# Editing a minibinder against thiamin-phosphate pyrophosphorylase

The target is thiamin-phosphate pyrophosphorylase from Gammaproteobacteria.

Target sequence: MYQPDFPSVPFRLGLYPVVDSVTWIERLLAAGVRTLQLRIKDKRDSEVEEHVVAAIALGRKYHARLFINDYWRLAIKHQAYGVHLGQEDLETTDLSAIRNAGLRLGVSTHDDMEN

Starting binder sequence: QEEEEESNGDIVVVVELSSDDPDPDEVLKMVVRLRRIIRSIPPGRRGYYDVTSPEALKEAVAELA

Predicted starting complex, target first:
């Protein structure tokens, strides 16, 4: 009924690869993919920062819409195109900081579904 | 070069790719093929697919083709 739009960004997602490595980011970009997400699970910010920086740099090189999953502080710090969050993460995330930094926001509406 | 404006939630295919995949070149070929298929789908067809394996990727290609 009052569902938020799937993206707060006004564009079509279509194919949306979600990858856990910078190597995959580069493969996809070289192959012409331009909308994608870096998702590294269960790591501290300090453990992923260099990967986030590298992914953002690649996204800029190819003019891609690259979203950083979960690590919104790093996405702000390194000026990512956008951040992707699960719906449960919205309660604990400083959304105003993301918006004020000019980042786009993608939100999953079914992150906590059982499968 | 084609630019498309925002659409009302047509097809969304989330493809999870991992460094653990045994044949990344083959997976990449399927992803590129899937992108082409998705771009050719007429507006108004809606769907959400969460593709977490190479087998699911093959199924998505077959279903959407």
């Amino acid at each position: 009924m009052y569902q938020p739009d799937f993206p707060s960004v006004p564009f079509r997602l279509g194919l949306y690869p979600v990858v856990d490595s910078v190597t995959w980011i580069e493969r996809l970009l070289a192959a012409g993919v331009r909308t994608l997400q870096l998702r590294i699970k269960d790591k501290r910010d300090s453990e992923v920062e260099e990967h986030v920086v590298a992914a953002i740099a690649l996204g800029r090189k190819y003019h891609a819409r690259l979203f950083i999953n979960d690590y919104w502080r790093l996405a702000i710090k390194h000026q990512a195109y956008g951040v992707h969050l699960g719906q449960e993460d919205l309660e604990t995330t400083d959304l105003s900081a993301i918006r004020n930094a000019g980042l786009r926001l993608g939100v999953s509406t079914h992150d906590d579904m059982e499968n | 070069q084609e630019e498309e404006e925002e659409s009302n939630g047509d097809i969304v295919v989330v493809v999870e790719l991992s460094s653990d995949d045994p044949d990344p070149d083959e997976v990449l070929k399927m992803v590129v093929r899937l992108r082409r298929i998705i771009r050719s789908i007429p507006p108004g067809r809606r769907g959400y697919y969460d593709v977490t394996s190479p087998e699911a990727l093959k199924e998505a290609v077959a279903e959407l083709a």

Every structure and change in binding described here is a computer prediction, with nothing measured in the lab.

## Candidate 1: E5S, V14I, V15I, L17F

Binder E5 is a loop residue with no steady target contact. In the binder's first strand, V14 rests against target Y16, V15 forms backbone hydrogen bonds with target Y16 and V18, and L17 bonds to the backbone of target V18 while nestling among target V19, W24 and L28.

With these four edits, the binder is predicted to bind the target less readily. S5 stays free, both isoleucines keep the old contacts, and I15 adds one with target L15. F17, however, loses target W24 and L28, and binder S18 loses a hydrogen bond to target D20. A rigid ring may fit position 17 poorly, though the edits cannot be separated. The starting design remains the parent sequence, the best so far and the base for the next edits.

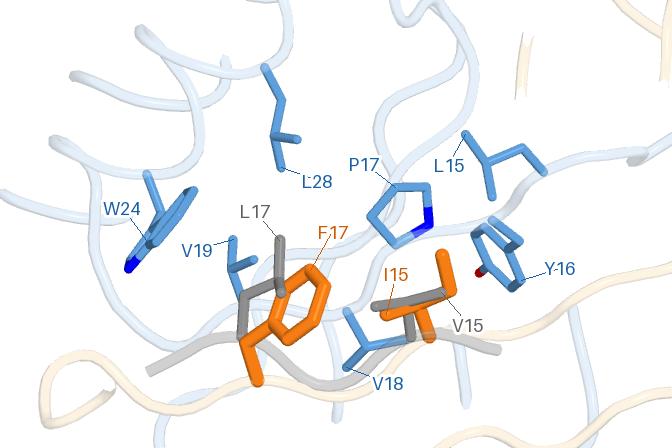
L17F and V15I beside target L15 through V19, W24 and L28, with old side chains in gray, new ones in orange and target residues in blue. Throughout, dashed lines are the polar contacts of just the one model drawn; the text goes by what most predictions agree on, which may be fewer bonds.

## Candidate 2: L28F

Binder L28, in the first helix, lies against target W24, R27, L28 and A31.

If the binder is edited by L28F, it is expected to bind more strongly. The phenylalanine keeps all four partners, and its broad ring probably covers this largely hydrophobic face of the target's helix more fully. Binder D25 also gains a salt bridge with target R27 and binder V12 meets target L13, while binder P24 lets go of target R27. L28F joins the parent sequence.

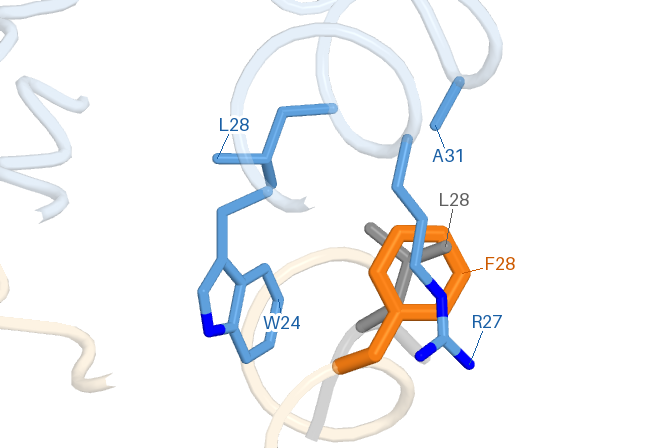
L28F with target W24, R27, L28 and A31.

## Candidate 3: D10G, E16N, F28L, V31A

Binder D10, in a loop, forms a salt bridge with target R12, and strand residue E16 forms one with target R39. In the binder's helix, F28 covers the patch around target W24, and V31 grazes target L15 and L28.

The model estimates that these edits greatly diminish binding. G10 and N16 make only glancing contacts, so both salt bridges vanish, as does the one from binder D25 to target R27. The restored leucine keeps the same partners, while A31 only brushes target L15. Lost charge pairs and smaller hydrophobic side chains plausibly add up, and the parent sequence stays as it is.

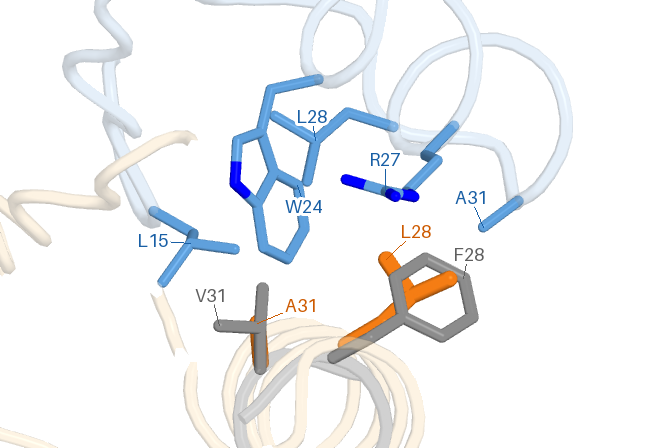
F28L and V31A with target L15, W24, R27, L28 and A31.

## Candidate 4: E3D, G9S, V13A

Binder loop residues E3 and G9 have no lasting contact with the target. Strand residue V13 pairs through its backbone with target G14 and Y16.

Predicted affinity improves over the parent sequence. A13 keeps the backbone bonds, which suggests that this position needs little side chain. D3 remains free, S9 brushes target R12, and binder N8 gains a backbone hydrogen bond to that arginine. Some packing is lost at binder D10 and V14, so the contacts do not clearly explain the gain. All three edits are carried forward.

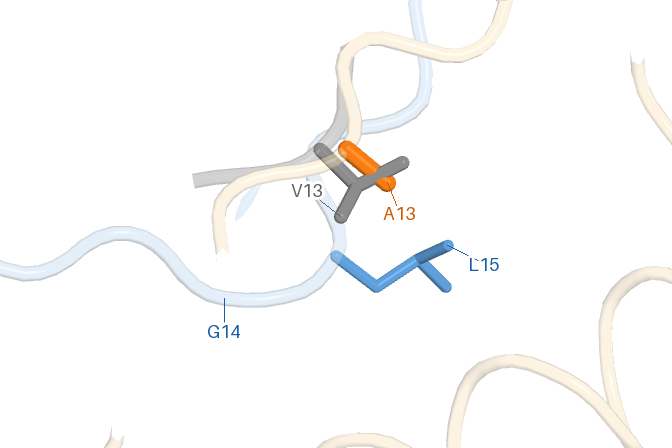
V13A with target G14 and L15.

## Candidate 5: Q1N, S7L, E16H, E26R

Binder Q1, at the chain's tip, and E26, in the first helix, hold no steady contact. Loop residue S7 skims target R12, and E16 has its salt bridge with target R39.

Relative to the parent sequence, the computed affinity is raised. L7 now leans on target R12, whose long side chain offers a hydrocarbon surface as well as a charge. H16 trades the salt bridge for packing against target V18, so that bridge appears dispensable. N1 and R26 stay free, and binder N8 and S18 each lose a hydrogen bond. The added packing may outweigh the lost polar contacts, though no edit is tested alone. All four enter the parent sequence.

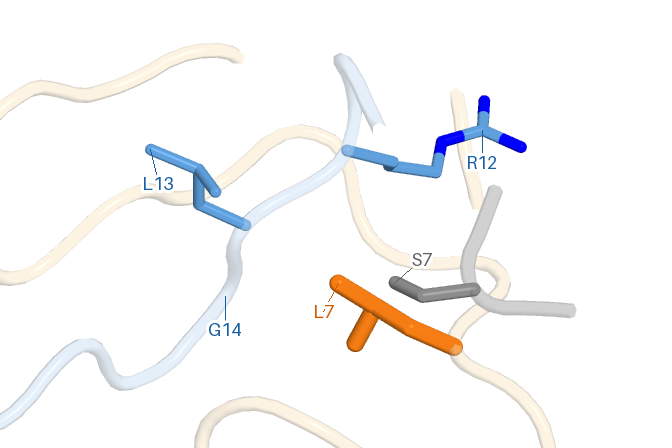
S7L with target R12, L13 and G14.

## Candidate 6: D10P

Binder D10 sits in the loop just before the first strand, where it pairs its charge with target R12.

Introduce D10P and the prediction is a decline in binding. The uncharged proline hardly reaches the arginine, and binder L7 loses its hold there too, although binder V15 picks up target L15. The missing salt bridge is the likely cause, perhaps along with proline's restriction of the loop. The edit is dropped.

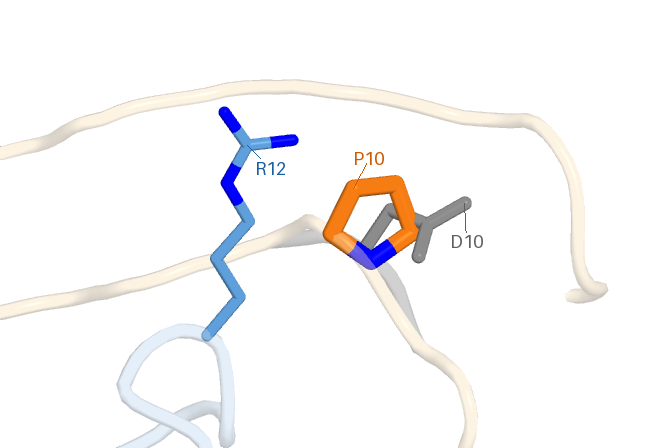
D10P with target R12.

## Candidate 7: D10P, V12T, E55A

Besides the D10 salt bridge to target R12, these edits involve binder V12, a strand residue resting on target L13, and E55, which makes no steady contact from the second helix.

The edited binder is predicted to bind less readily. P10 has no stable partner, T12 still meets target L13, and A55 stays free. A new backbone bond between binder I11 and target G14 does not make up the difference. D10P lowers predicted binding by itself, so it may account for this result too. None of the edits is kept.

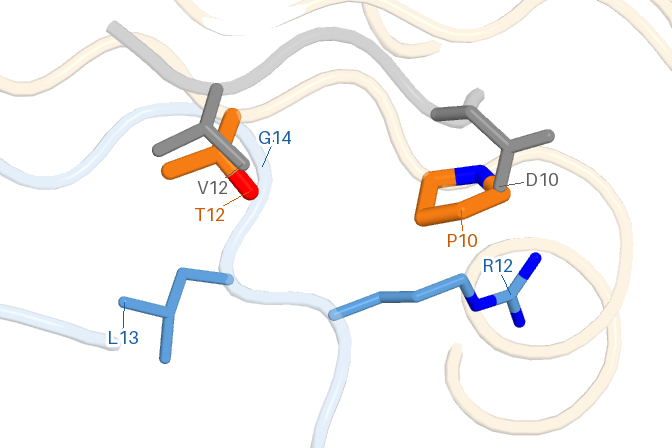
V12T and D10P with target R12, L13 and G14.

## Candidate 8: D20K

Binder D20 lies in the loop between the first strand and first helix, without a regular partner on the target.

If the binder is edited by D20K, it is expected to bind about as strongly as before. The lysine finds no partner either, which probably explains why reversing the charge matters so little. The parent sequence keeps its aspartate.

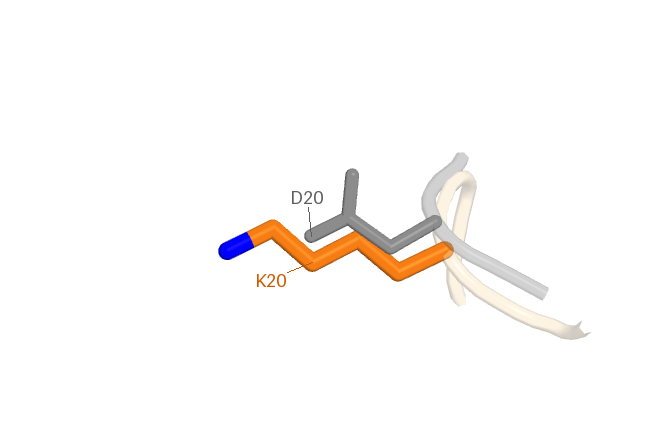
D20K, with no target residue close enough to be drawn.

## Candidate 9: V15I, S18Y, R35V

Binder V15 pairs with the backbone of target Y16 and V18, and loop residue S18 makes a backbone hydrogen bond to target W24. From the helix, binder R35 lies against target L15 and hydrogen bonds to the backbone of target G32.

The model estimates a steep drop in binding. It cannot place the binder with confidence, so there are no new contacts to read. Valine cannot make arginine's side-chain hydrogen bond, and tyrosine may crowd the loop. V15I preserves strand pairing in candidate 1, making it a less obvious suspect, though that candidate also falls short. The parent sequence stands.

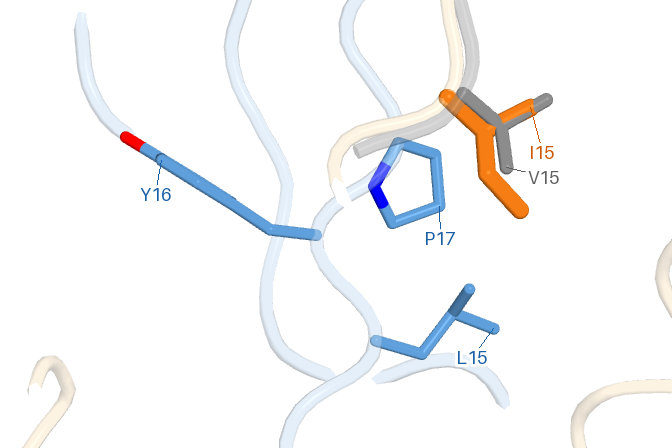
V15I with target L15, Y16 and P17.

## Candidate 10: L34R

Binder L34 extends from the first helix to touch target L15.

Predicted affinity falls far below that of the parent sequence, and no reliable binding arrangement emerges. This single edit puts a long, charged side chain in place of a leucine-to-leucine contact. Burying that charge is probably costly, and it may also disturb the binder's own core. L34 stays.

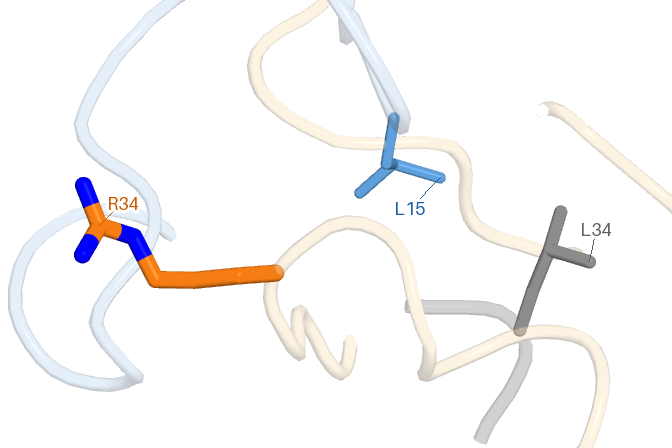
L34R with target L15, shown with the variant laid onto the parent's pose.

## Candidate 11: H16N, L17W, S19F, D25E

Binder H16 rests on target V18. L17 bonds to the backbone of target V18 and D20 and fits among target V19, W24 and L28. Loop residue S19 hydrogen bonds to target D20, and helix residue D25 pairs with target R27.

Against the parent sequence, the modelled affinity is sharply lowered. N16 and E25 keep their partners, but W17 loses target L28 and D20, and F19 swaps its hydrogen bonds for packing on target S21 and W24. The binder shifts, separating its S18 and V27 from target W24 and its F28 from target A31. Two large rings may be more than this corner can hold. The edits are set aside.

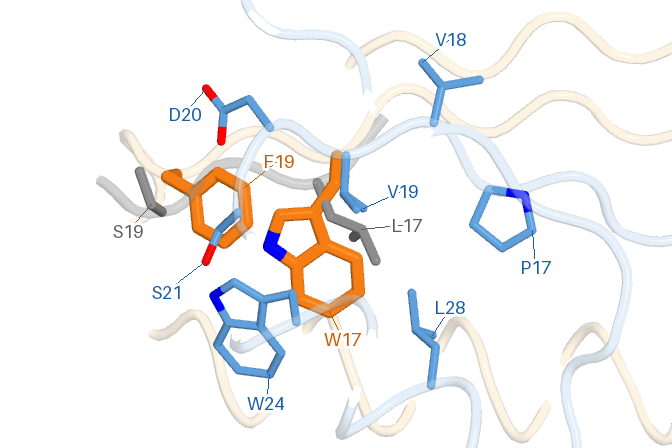
L17W and S19F with target P17 through S21, W24 and L28.

## Candidate 12: D25N, V31K, R35N

All three positions lie in the binder's first helix. D25 forms a salt bridge with target R27, V31 and R35 both touch target L15, and R35 also bonds to the backbone of target G32.

Make these edits and the result is a large decline in predicted binding, with the binder's placement left uncertain. N25 lacks the charge for a salt bridge, N35 is much shorter than arginine, and K31 would bring a charge to the hydrophobic surface of target L15. Any of these could contribute, and the parent sequence is unchanged.

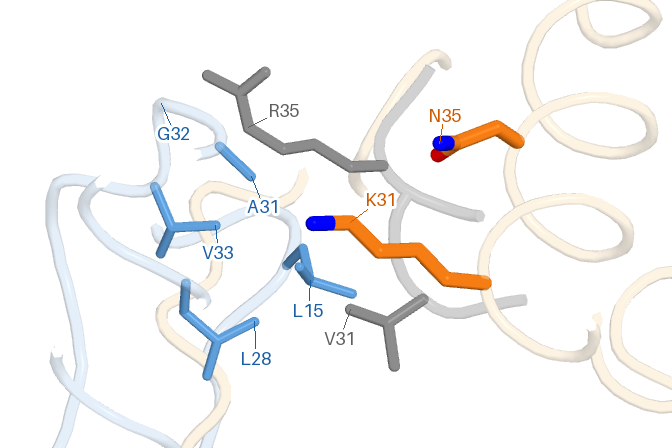
R35N and V31K with target L15, L28, A31, G32 and V33, shown with the variant laid onto the parent's pose.

## Candidate 13: D21E

Binder D21, in the loop leading to the first helix, has no persistent target contact.

With D21E, the binder is predicted to bind much as before. The glutamate retains the charge and also stays free. Binder R35 gains a contact with target V33, to no evident benefit. This spot seems tolerant, and the edit is not carried forward.

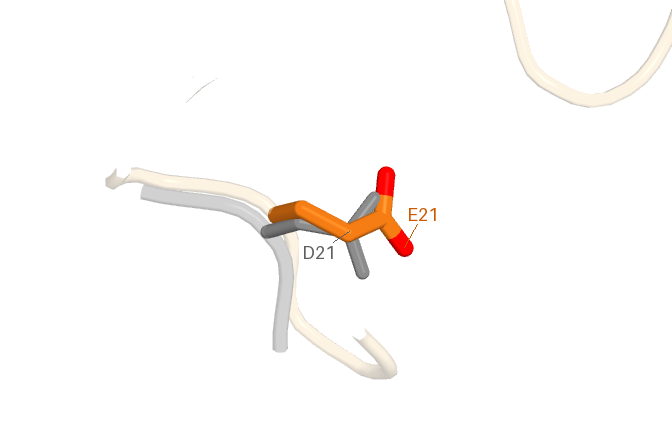
D21E, with no target residue near enough to appear.

## Candidate 14: L7E, D10E, L17S

Binder L7 and D10 both engage target R12, through packing and charge respectively. L17 sits among target V19, W24 and L28, with backbone bonds to target V18 and D20.

Edited this way, the binder is expected to bind far less strongly. Neither glutamate forms a salt bridge with target R12, so negative charge alone seems insufficient. S17 keeps target V18 and W24 but loses V19, D20 and L28, and binder S18 and P24 lose their contacts with target W24. Despite a few new contacts elsewhere, both regions probably loosen. The parent sequence is retained.

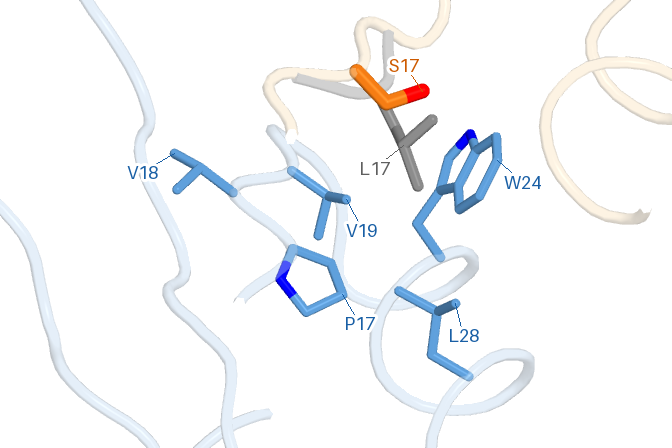
L17S with target P17, V18, V19, W24 and L28.

## Candidate 15: L7M, D10E, I38V, R46A

Binder L7 and D10 hold target R12, and helix residue I38 covers target G14 and L15. Binder R46, in a later loop, has no steady partner.

The model estimates that this combination diminishes binding. M7 replaces the packing on target R12 with a backbone hydrogen bond, and E10 only grazes that arginine. The shorter V38 keeps target G14 but loses L15, while A46 remains free. The lost salt bridge and thinner packing are plausible causes, and the edits are discarded.

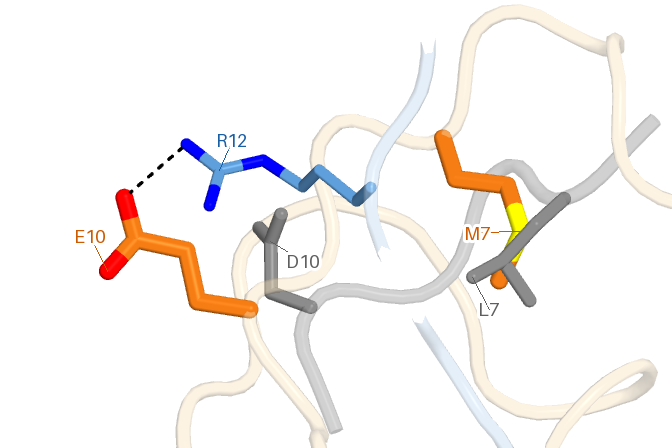
L7M and D10E with target R12, shown with the old binder laid onto the new pose.

## Candidate 16: G47N

Binder G47 belongs to the second strand and makes no consistent contact with the target.

Predicted affinity stays about level with the parent sequence. The asparagine forms no steady contact either, so the added side chain seems to have little bearing on the interface. G47 is kept.

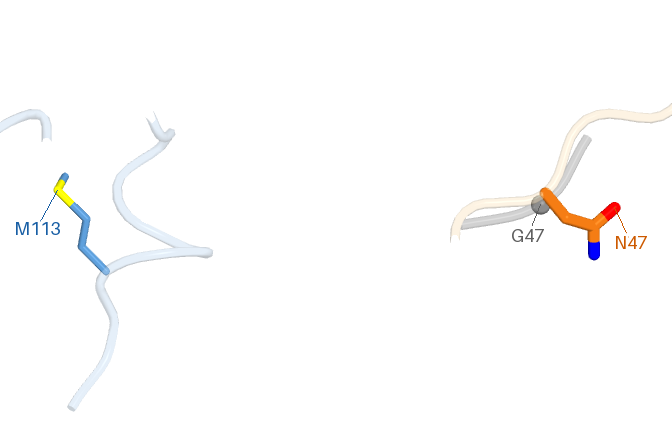
G47N with target M113.

## What this target wants from a binder

The best design overall is candidate 5, which carries Q1N, E3D, S7L, G9S, V13A, E16H, E26R and L28F. Its predicted binding is far better than the starting design's, and its interface is modelled with confidence.

Final binder sequence: NEDEEELNSDIVAVVHLSSDDPDPDRVFKMVVRLRRIIRSIPPGRRGYYDVTSPEALKEAVAELA

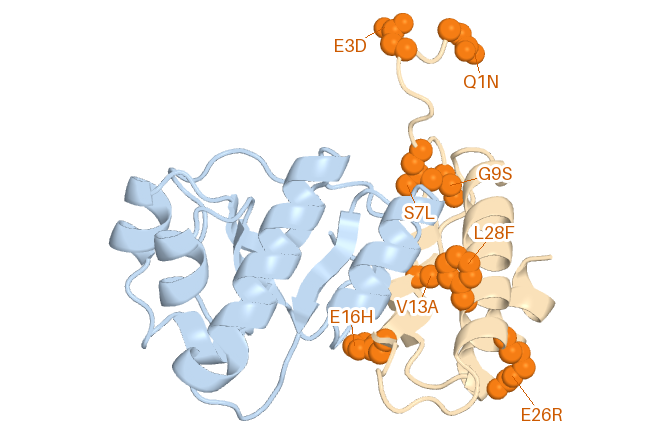
The final complex, with the target in pale blue, the binder in pale orange and side chains that differ from the start as orange spheres.

The predictions favor a binder strand that pairs with the backbone of target G14, Y16, V18 and D20 through positions 13, 15 and 17. Alanine suffices at binder position 13, and histidine at 16 can do without a salt bridge to target R39. Leucine looks best at 17, where phenylalanine, tryptophan and serine all lose target L28, though each is tried only alongside other edits. The serines at binder positions 18 and 19 add hydrogen bonds to target W24 and D20.

On the binder's helix, the predictions favor phenylalanine at 28, against target W24, R27, L28 and A31, with an acidic residue at 25 to meet target R27. Target L15 appears to want hydrophobic cover from binder V31, L34 and I38, joined by R35, which also reaches the backbone of target G32. Target R12 is best served by leucine at binder position 7 and aspartate at 10. Every replacement tried at 10, even glutamate, loses the salt bridge.

The models argue against placing charge beside target L15, most clearly at binder position 34. More tentatively, they disfavor bulky rings at binder positions 17 to 19 and shorter side chains at 35. The single edits at binder positions 20, 21 and 47, which lack steady target contacts, make little predicted difference.